Substitutions in a minibinder against a DUF2513 domain-containing protein

The starting design is a 92-residue minibinder that lays the strands of a sheet against its target, a DUF2513 domain-containing protein from Pseudomonadaceae. All structures and effects on binding described here are computed predictions, not measurements.

Target sequence: MKRDWELIRELLLQIEALETGHHFYPQQVGEHSAESVSYHIHLMCQANLIECSQHHPWNGAPVSIANGLTLTGHDLLDGIREDALWEAKKAFLQARAGGITYEGLKNAPTADSMLFASRGSEEGHNGHVYN

Starting design: DHVMKAQRGGFTLDLDIMPPREGYVDAVAWLMADGKMRIVVLEVPKEVFEKKEKELINKLIDVLDKYKNKDAEIDEVANDIKKVFEKVLGNN

Computed backbone of the complex, before any changes:
């Protein structure tokens, strides 16, 4: 199953919205199947983006349940919460790195700074020529 | 905090209570079939669940019995479970 960063962003938003003591159980979200959502919650647990607990079904693998965002999860969400910035970060990472990664999102500059960042292909620096 | 486990045909159903918040429980049904899983959840007052537990269990077994000899999709069974949760545990 592939990572879907639109789904991860949506899950961060929904898990942030949990009231104290509430849980987010794997379920269909938009067009994303319950299985895809469960996979993404598991990845987000492993990445320490969310607080999790485990349920052990009678004849299935353990299932991760989200209980809230960690500080790290809050920081990531705040960097991708606004639609304009999110679209800019996606476009930047797709063009420069060929895809979105967690480390790419953490280190992506602001929209204006993305026009100056030609790192990795030209040994670029501040004052880069725009294309 | 298992309340019931049942298997009928290709369907396995666990009914659980998840960690309570003050005065409430999450009633959680975990439905499994063919490597797929569906979860039905309803948060209810603890006393409502305790009062309705036996009726809920009986009706959930009836849902599984309805489908035990059929080639039903997991979503169809999960929808019936959701209706049972809403009818038995939901607000009157």
């Amino acid at each position: 199953m592939k990572r879907d960063w639109e789904l991860i962003r949506e899950l961060l938003l929904q898990i942030e919205a949990l009231e104290t003591g509430h849980h987010f159980y794997p379920q269909q979200v938009g067009e994303h199947s319950a299985e895809s959502v469960s996979y993404h919650i598991h990845l987000m647990c492993q990445a320490n983006l969310i607080e999790c607990s485990q349920h052990h079904p009678w004849n299935g693998a353990p299932v991760s349940i989200a209980n809230g965002l960690t500080l790290t999860g809050h920081d990531l969400l705040d960097g991708i919460r606004e639609d304009a910035l999110w679209e800019a970060k996606k476009a930047f990472l797709q063009a420069r790195a060929g895809g979105i990664t967690y480390e790419g999102l953490k280190n992506a500059p602001t929209a204006d700074s993305m026009l100056f960042a030609s790192r990795g292909s030209e040994e670029g620096h501040n004052g880069h020529v725009y294309n | 905090d298992h309340v019931m486990k049942a298997q009928r045909g290709g369907f396995t159903l666990d009914l659980d209570i998840m960690p309570p918040r003050e005065g409430y429980v999450d009633a959680v049904a975990w439905l499994m079939a063919d490597g797929k899983m569906r979860i039905v959840v309803l948060e209810v007052p603890k006393e409502v669940f305790e009062k309705k537990e036996k009726e809920l269990i009986n009706k959930l077994i009836d849902v599984l019995d309805k489908y035990k000899n059929k080639d039903a999709e997991i979503d169809e069974v999960a929808n019936d479970i959701k209706k049972v949760f809403e009818k038995v545990l939901g607000n009157n």

Binder residues M18, D26, V28, W30, I39 and V41 gather around Y25 in a target loop, with D26 also hydrogen bonding to it. Binder D16 and W30 hydrogen bond to target H55, while binder K5, T12 and D14 lie against target W58. Binder R38 forms a salt bridge with E35 on a target helix.

Each design is made from, and compared with, the best one so far, called the reference. The starting design is the first reference.

Q: Does the D26->F design retain, exceed or fall short of the reference's binding?

A: It is predicted to fall far short. In the reference, D26 on the binder's third strand rests against target Y25 and hydrogen bonds to it. Phenylalanine is bulkier and cannot make that bond, which may explain the loss, although the design has no reliable placement on the target to inspect. D26 stays.

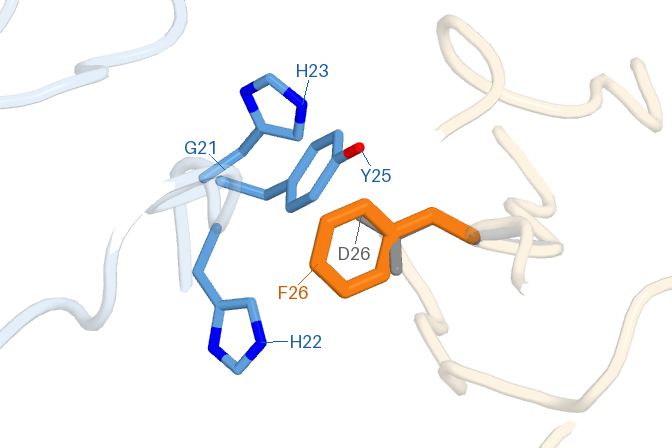
D26->F laid onto the reference pose, with the old side chain gray, the new one orange and target G21, H22, H23 and Y25 blue. Only one of the repeated predictions is pictured each time, with dashes for its possible hydrogen bonds; some don't hold up in repeat predictions, and the text doesn't count them.

Q: Plainly, do W30->P and I39->W together help or harm binding?

A: They harm predicted binding greatly. Binder W30 spans target Y25, H55, V63 and I65, while I39 on the fourth strand touches target Y25 and P26. The new contacts are uncertain. Proline removes a broad ring and tends to disrupt strands, and tryptophan may crowd position 39, so either could be responsible. Neither is kept.

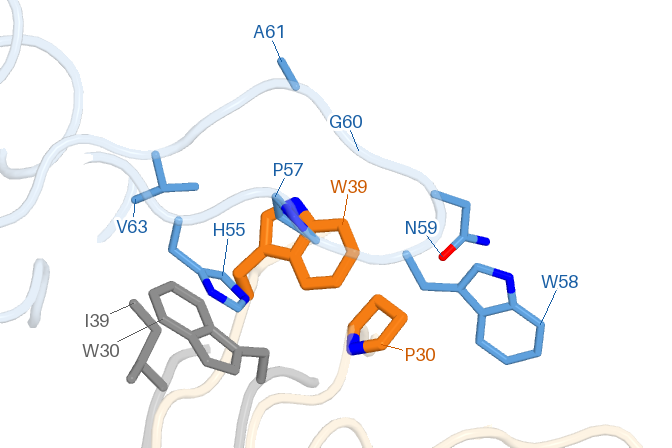
W30->P and I39->W laid onto the reference pose, near target H55, P57, W58 and V63.

Q: If the W30->K design were made, would it lose grip on the target?

A: Yes, its grip is expected to loosen sharply, and no dependable bound arrangement emerges. Lysine puts a flexible, charged chain where a flat ring covers target Y25, V63 and I65, probably a poor match for that largely nonpolar patch. W30 stays.

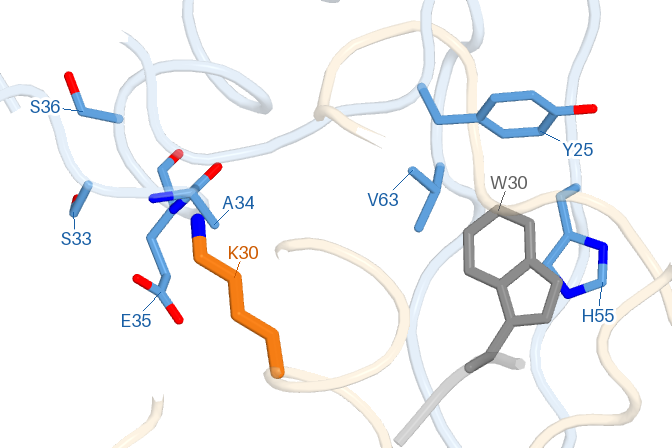
W30->K laid onto the reference pose, near target Y25, E35, H55 and V63.

Q: Is M37->H bad news for binding?

A: No, good news: predicted binding rises. On the fourth strand, methionine touches target V63 and makes a backbone hydrogen bond to target E35. Histidine keeps that bond, trades V63 for target A34 and adds a hydrogen bond to the backbone of target P26. Binder W30 and I39 also gain contact with target P26 and Q27, respectively. A compact polar ring seems to suit this spot between loop and helix. This design becomes the reference.

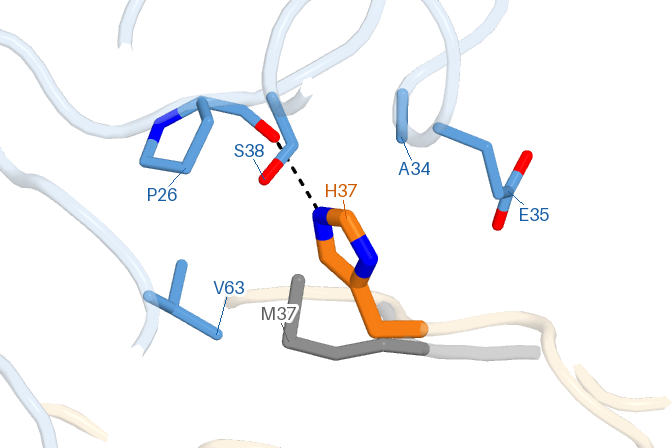
M37->H with target P26, A34, E35, S38 and V63.

Q: Do R21->G and W30->F together reduce affinity for the target?

A: No, predicted affinity seems about steady. Glycine gives up the arginine's contacts with target G21 and H22. Phenylalanine still touches target H55 and I65 but misses Y25, P26 and V63. Binder M18 also loses target I65, and binder I39 loses target Q27. The contacts do not explain why this costs so little, though an aromatic ring at position 30 may preserve the essential packing. The reference is unchanged.

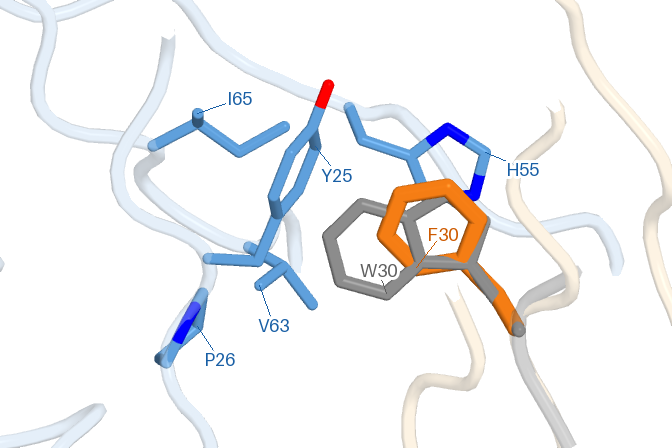
W30->F with target Y25, P26, H55, V63 and I65.

Q: What happens to affinity when D26->Y and G35->K are introduced?

A: Predicted affinity falls steeply, and the binder's position becomes uncertain. Tyrosine replaces the small acidic partner of target Y25 with a large ring. Lysine replaces a loop glycine that only grazes target E35 but may help the chain turn. The loss resembles that with D26->F, although the two substitutions cannot be separated here. Both are dropped.

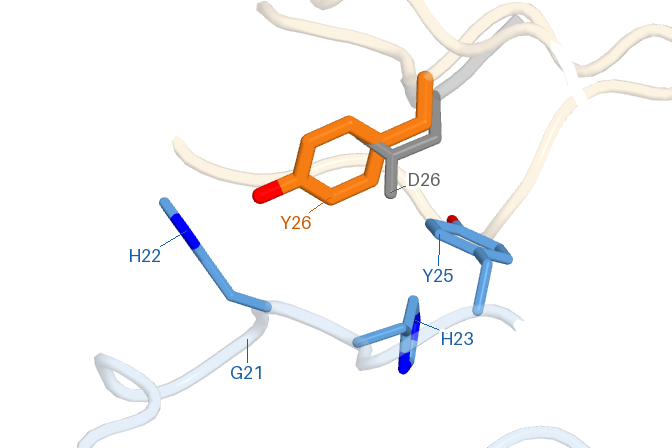
D26->Y with target G21, H22, H23 and Y25.

Q: Does the P20->S design match, exceed or fall short of the reference's binding?

A: It is predicted to exceed it. Proline on the second strand makes no lasting target contact, whereas serine hydrogen bonds to the backbone of target G21. Binder P19 gains a backbone hydrogen bond to target H23, and binder E43 a hydrogen bond to target H22. Serine's hydroxyl and freer backbone may let the strand settle against this loop. This design becomes the reference.

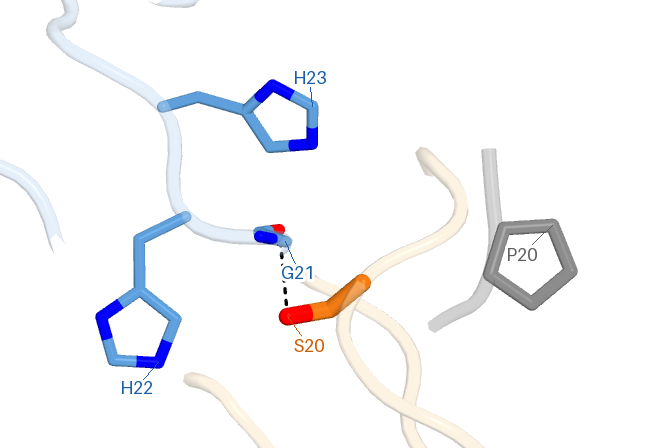
P20->S with target G21, H22 and H23.

Q: Does D16->E help or harm binding?

A: Neither, really, in the prediction. Both acids hydrogen bond to target H55 from the second strand. The longer glutamate also leans against that histidine, apparently to little benefit. The reference keeps D16.

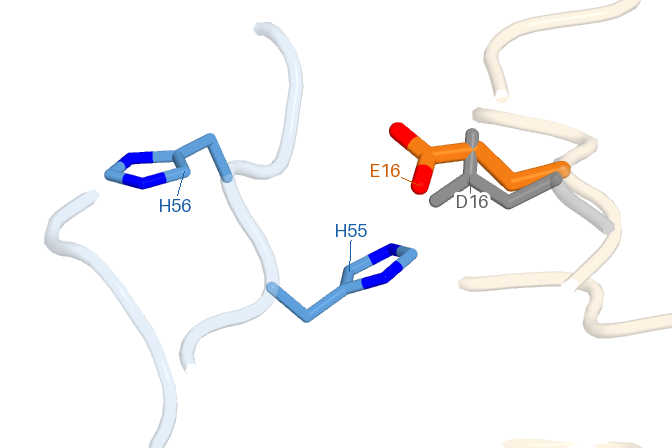
D16->E with target H55 and H56.

Q: With M18->K and E43->D, would the binder lose grip?

A: Yes, its modelled grip loosens greatly. Lysine keeps methionine's contacts with target Y25 and I65, adds target H23 and hydrogen bonds to target S53. The shorter aspartate loses the bond to target H22, and binder I39 parts from target Q27. Burying a charge beside nonpolar residues could be costly despite the added contacts, as could the lost bond. Neither substitution is kept.

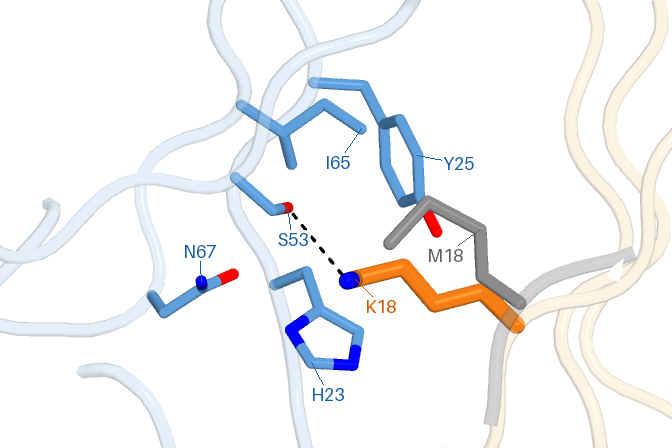
M18->K with target H23, Y25, S53, I65 and N67.

Q: Is Q7->R bad news for binding?

A: No, the prediction is neutral. Glutamine on the first strand lies against target W58, while arginine finds no consistent partner. That contact therefore seems to contribute little. The reference stays as it is.

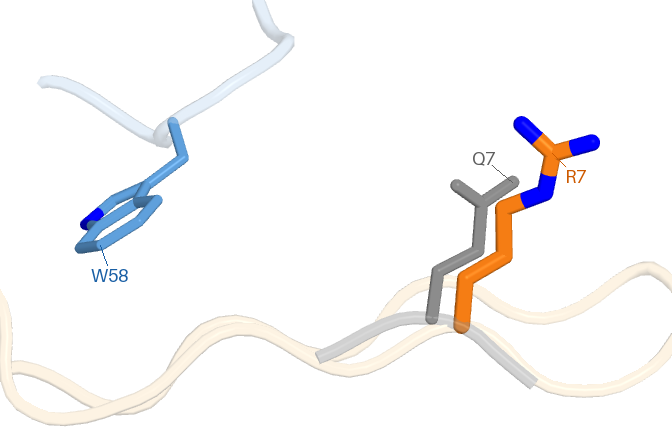
Q7->R with target W58.

Q: Do H37->D and I39->G reduce the binder's affinity?

A: Yes, predicted affinity drops a long way, leaving no trustworthy pose. In the reference, binder H37 links target P26, A34 and E35, and binder I39 covers target Y25, P26 and Q27. Aspartate may be repelled by E35, while glycine removes a packing side chain and can weaken a strand. Their shares of the loss are unknown, and both are discarded.

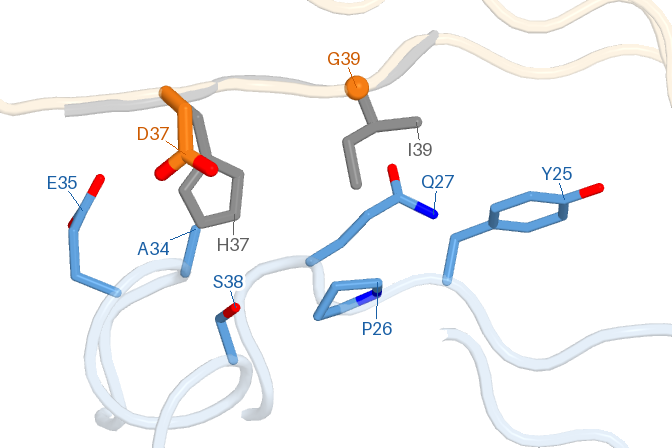
H37->D and I39->G laid onto the reference pose, near target Y25, P26, Q27, A34 and E35.

Q: What happens to affinity when D16->E and M18->I are introduced together?

A: Predicted affinity rises. Glutamate keeps the hydrogen bond to target H55. Isoleucine stays on target Y25 and exchanges target I65 for H23 and H55. Binder D14, R21 and W30 gain contact with target P57, H22 and W58, respectively, while binder K5 and Q7 leave W58.

Since D16->E alone is neutral on the same reference, the gain probably comes from M18->I or from the pairing. Isoleucine is branched, nonpolar and well suited to strands, so it may sit more firmly among the target's rings. Both substitutions enter the reference.

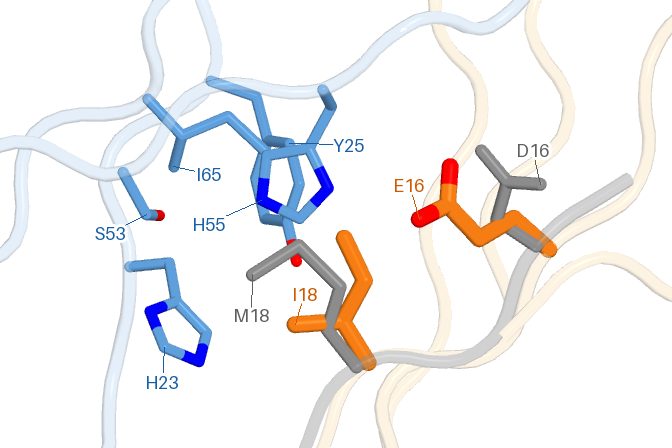
M18->I and D16->E with target H23, Y25, S53, H55 and I65.

Q: Does the D26->S design retain, exceed or fall short of the reference's binding?

A: Its computed binding falls far short, with no convincing fit to the target. Serine is small and polar, so bulk alone cannot explain the losses at this position. Aspartate's reach and charge probably both matter for the hydrogen bond to target Y25. D26 stays.

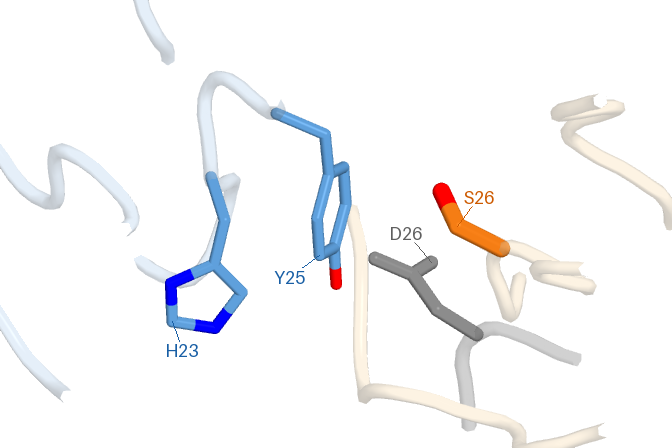
D26->S laid onto the reference pose, near target H23 and Y25.

Q: Do D14->V and V28->I help or harm binding?

A: They harm predicted binding severely. Valine only brushes target P57, which the aspartate rests against, while isoleucine keeps position 28 on target Y25. Binder I18 loses Y25 and binder H37 loses its packing against target E35, although binder I39 gains a backbone hydrogen bond to target Q27. Crowding around Y25 is a possible cause, but neither substitution is tested alone. Neither is kept.

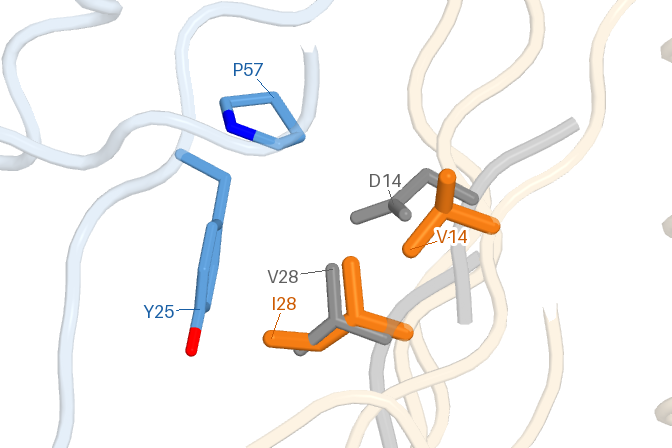
V28->I and D14->V with target Y25 and P57.

Q: If the E16->H design were made, would it lose grip?

A: Yes, its grip is predicted to loosen. Histidine keeps the hydrogen bond to target H55 and also presses against it. Binder W30, M32 and H37 all lose target W58, while binder K5 and D14 pick it up and W30 gains target P26. An acid may be the better partner for H55, or the rearrangement around W58 may be unfavorable. E16 stays.

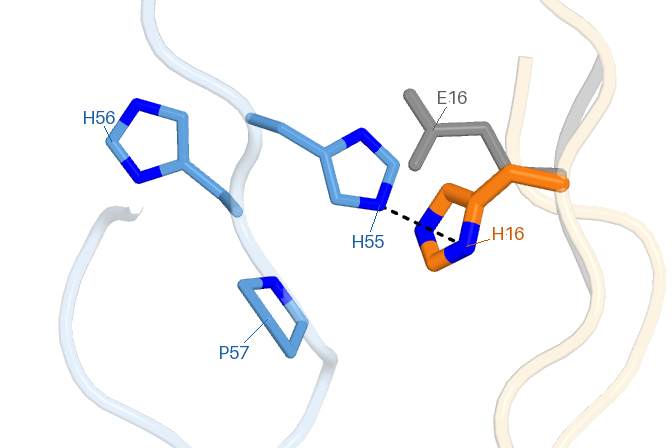
E16->H with target H55, H56 and P57.

Q: Is H37->Y bad news for binding?

A: Yes, predicted binding suffers. Tyrosine hydrogen bonds to target S38 and touches target V63, but gives up histidine's bonds to target P26 and E35 and its packing against A34, E35 and W58. Among other shifts, binder E16 loses its bond to target H55, while binder K5 and D14 gain target W58. The longer ring seems to fit less well between loop and helix. H37 stays.

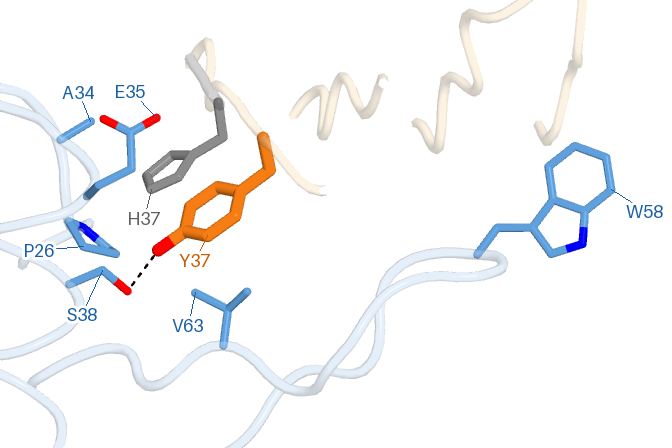
H37->Y with target P26, A34, E35, S38, W58 and V63.

The best design overall carries D16->E, M18->I, P20->S and M37->H. It is predicted to bind far better than the start, and its interface is modelled with confidence.

Final design: DHVMKAQRGGFTLDLEIIPSREGYVDAVAWLMADGKHRIVVLEVPKEVFEKKEKELINKLIDVLDKYKNKDAEIDEVANDIKKVFEKVLGNN

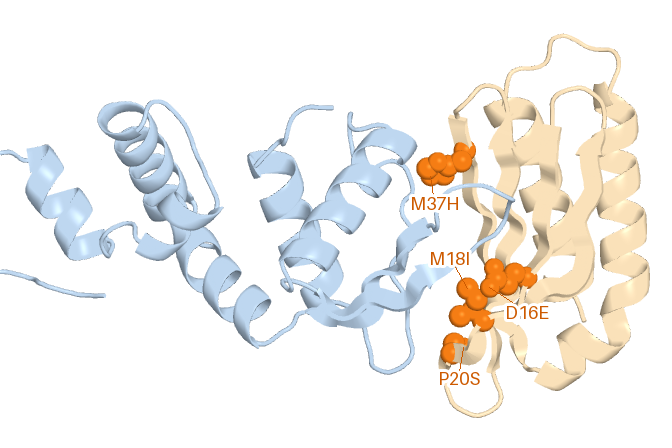
The final complex, with the target pale blue, the binder pale orange and the side chains that differ from the start as orange spheres.

The predictions favor a binder that surrounds target Y25 with nonpolar side chains, here I18, V28, I39 and V41, and hydrogen bonds to it through aspartate at position 26. They favor an aromatic ring at 30 over target H55 and I65, an acid at 16 facing H55, and histidine at 37 between target P26 and E35, next to binder R38's salt bridge. Serine is preferred to proline at 20, although its hydrogen bond is not among the final design's contacts. Binder positions 7 and 21 appear more forgiving.

The predictions argue against phenylalanine or serine at 26, lysine at 30, histidine at 16 and tyrosine at 37. With less certainty, because they appear only in pairs, they also discourage tyrosine at 26, proline at 30, lysine at 18, aspartate at 37, and glycine or tryptophan at 39.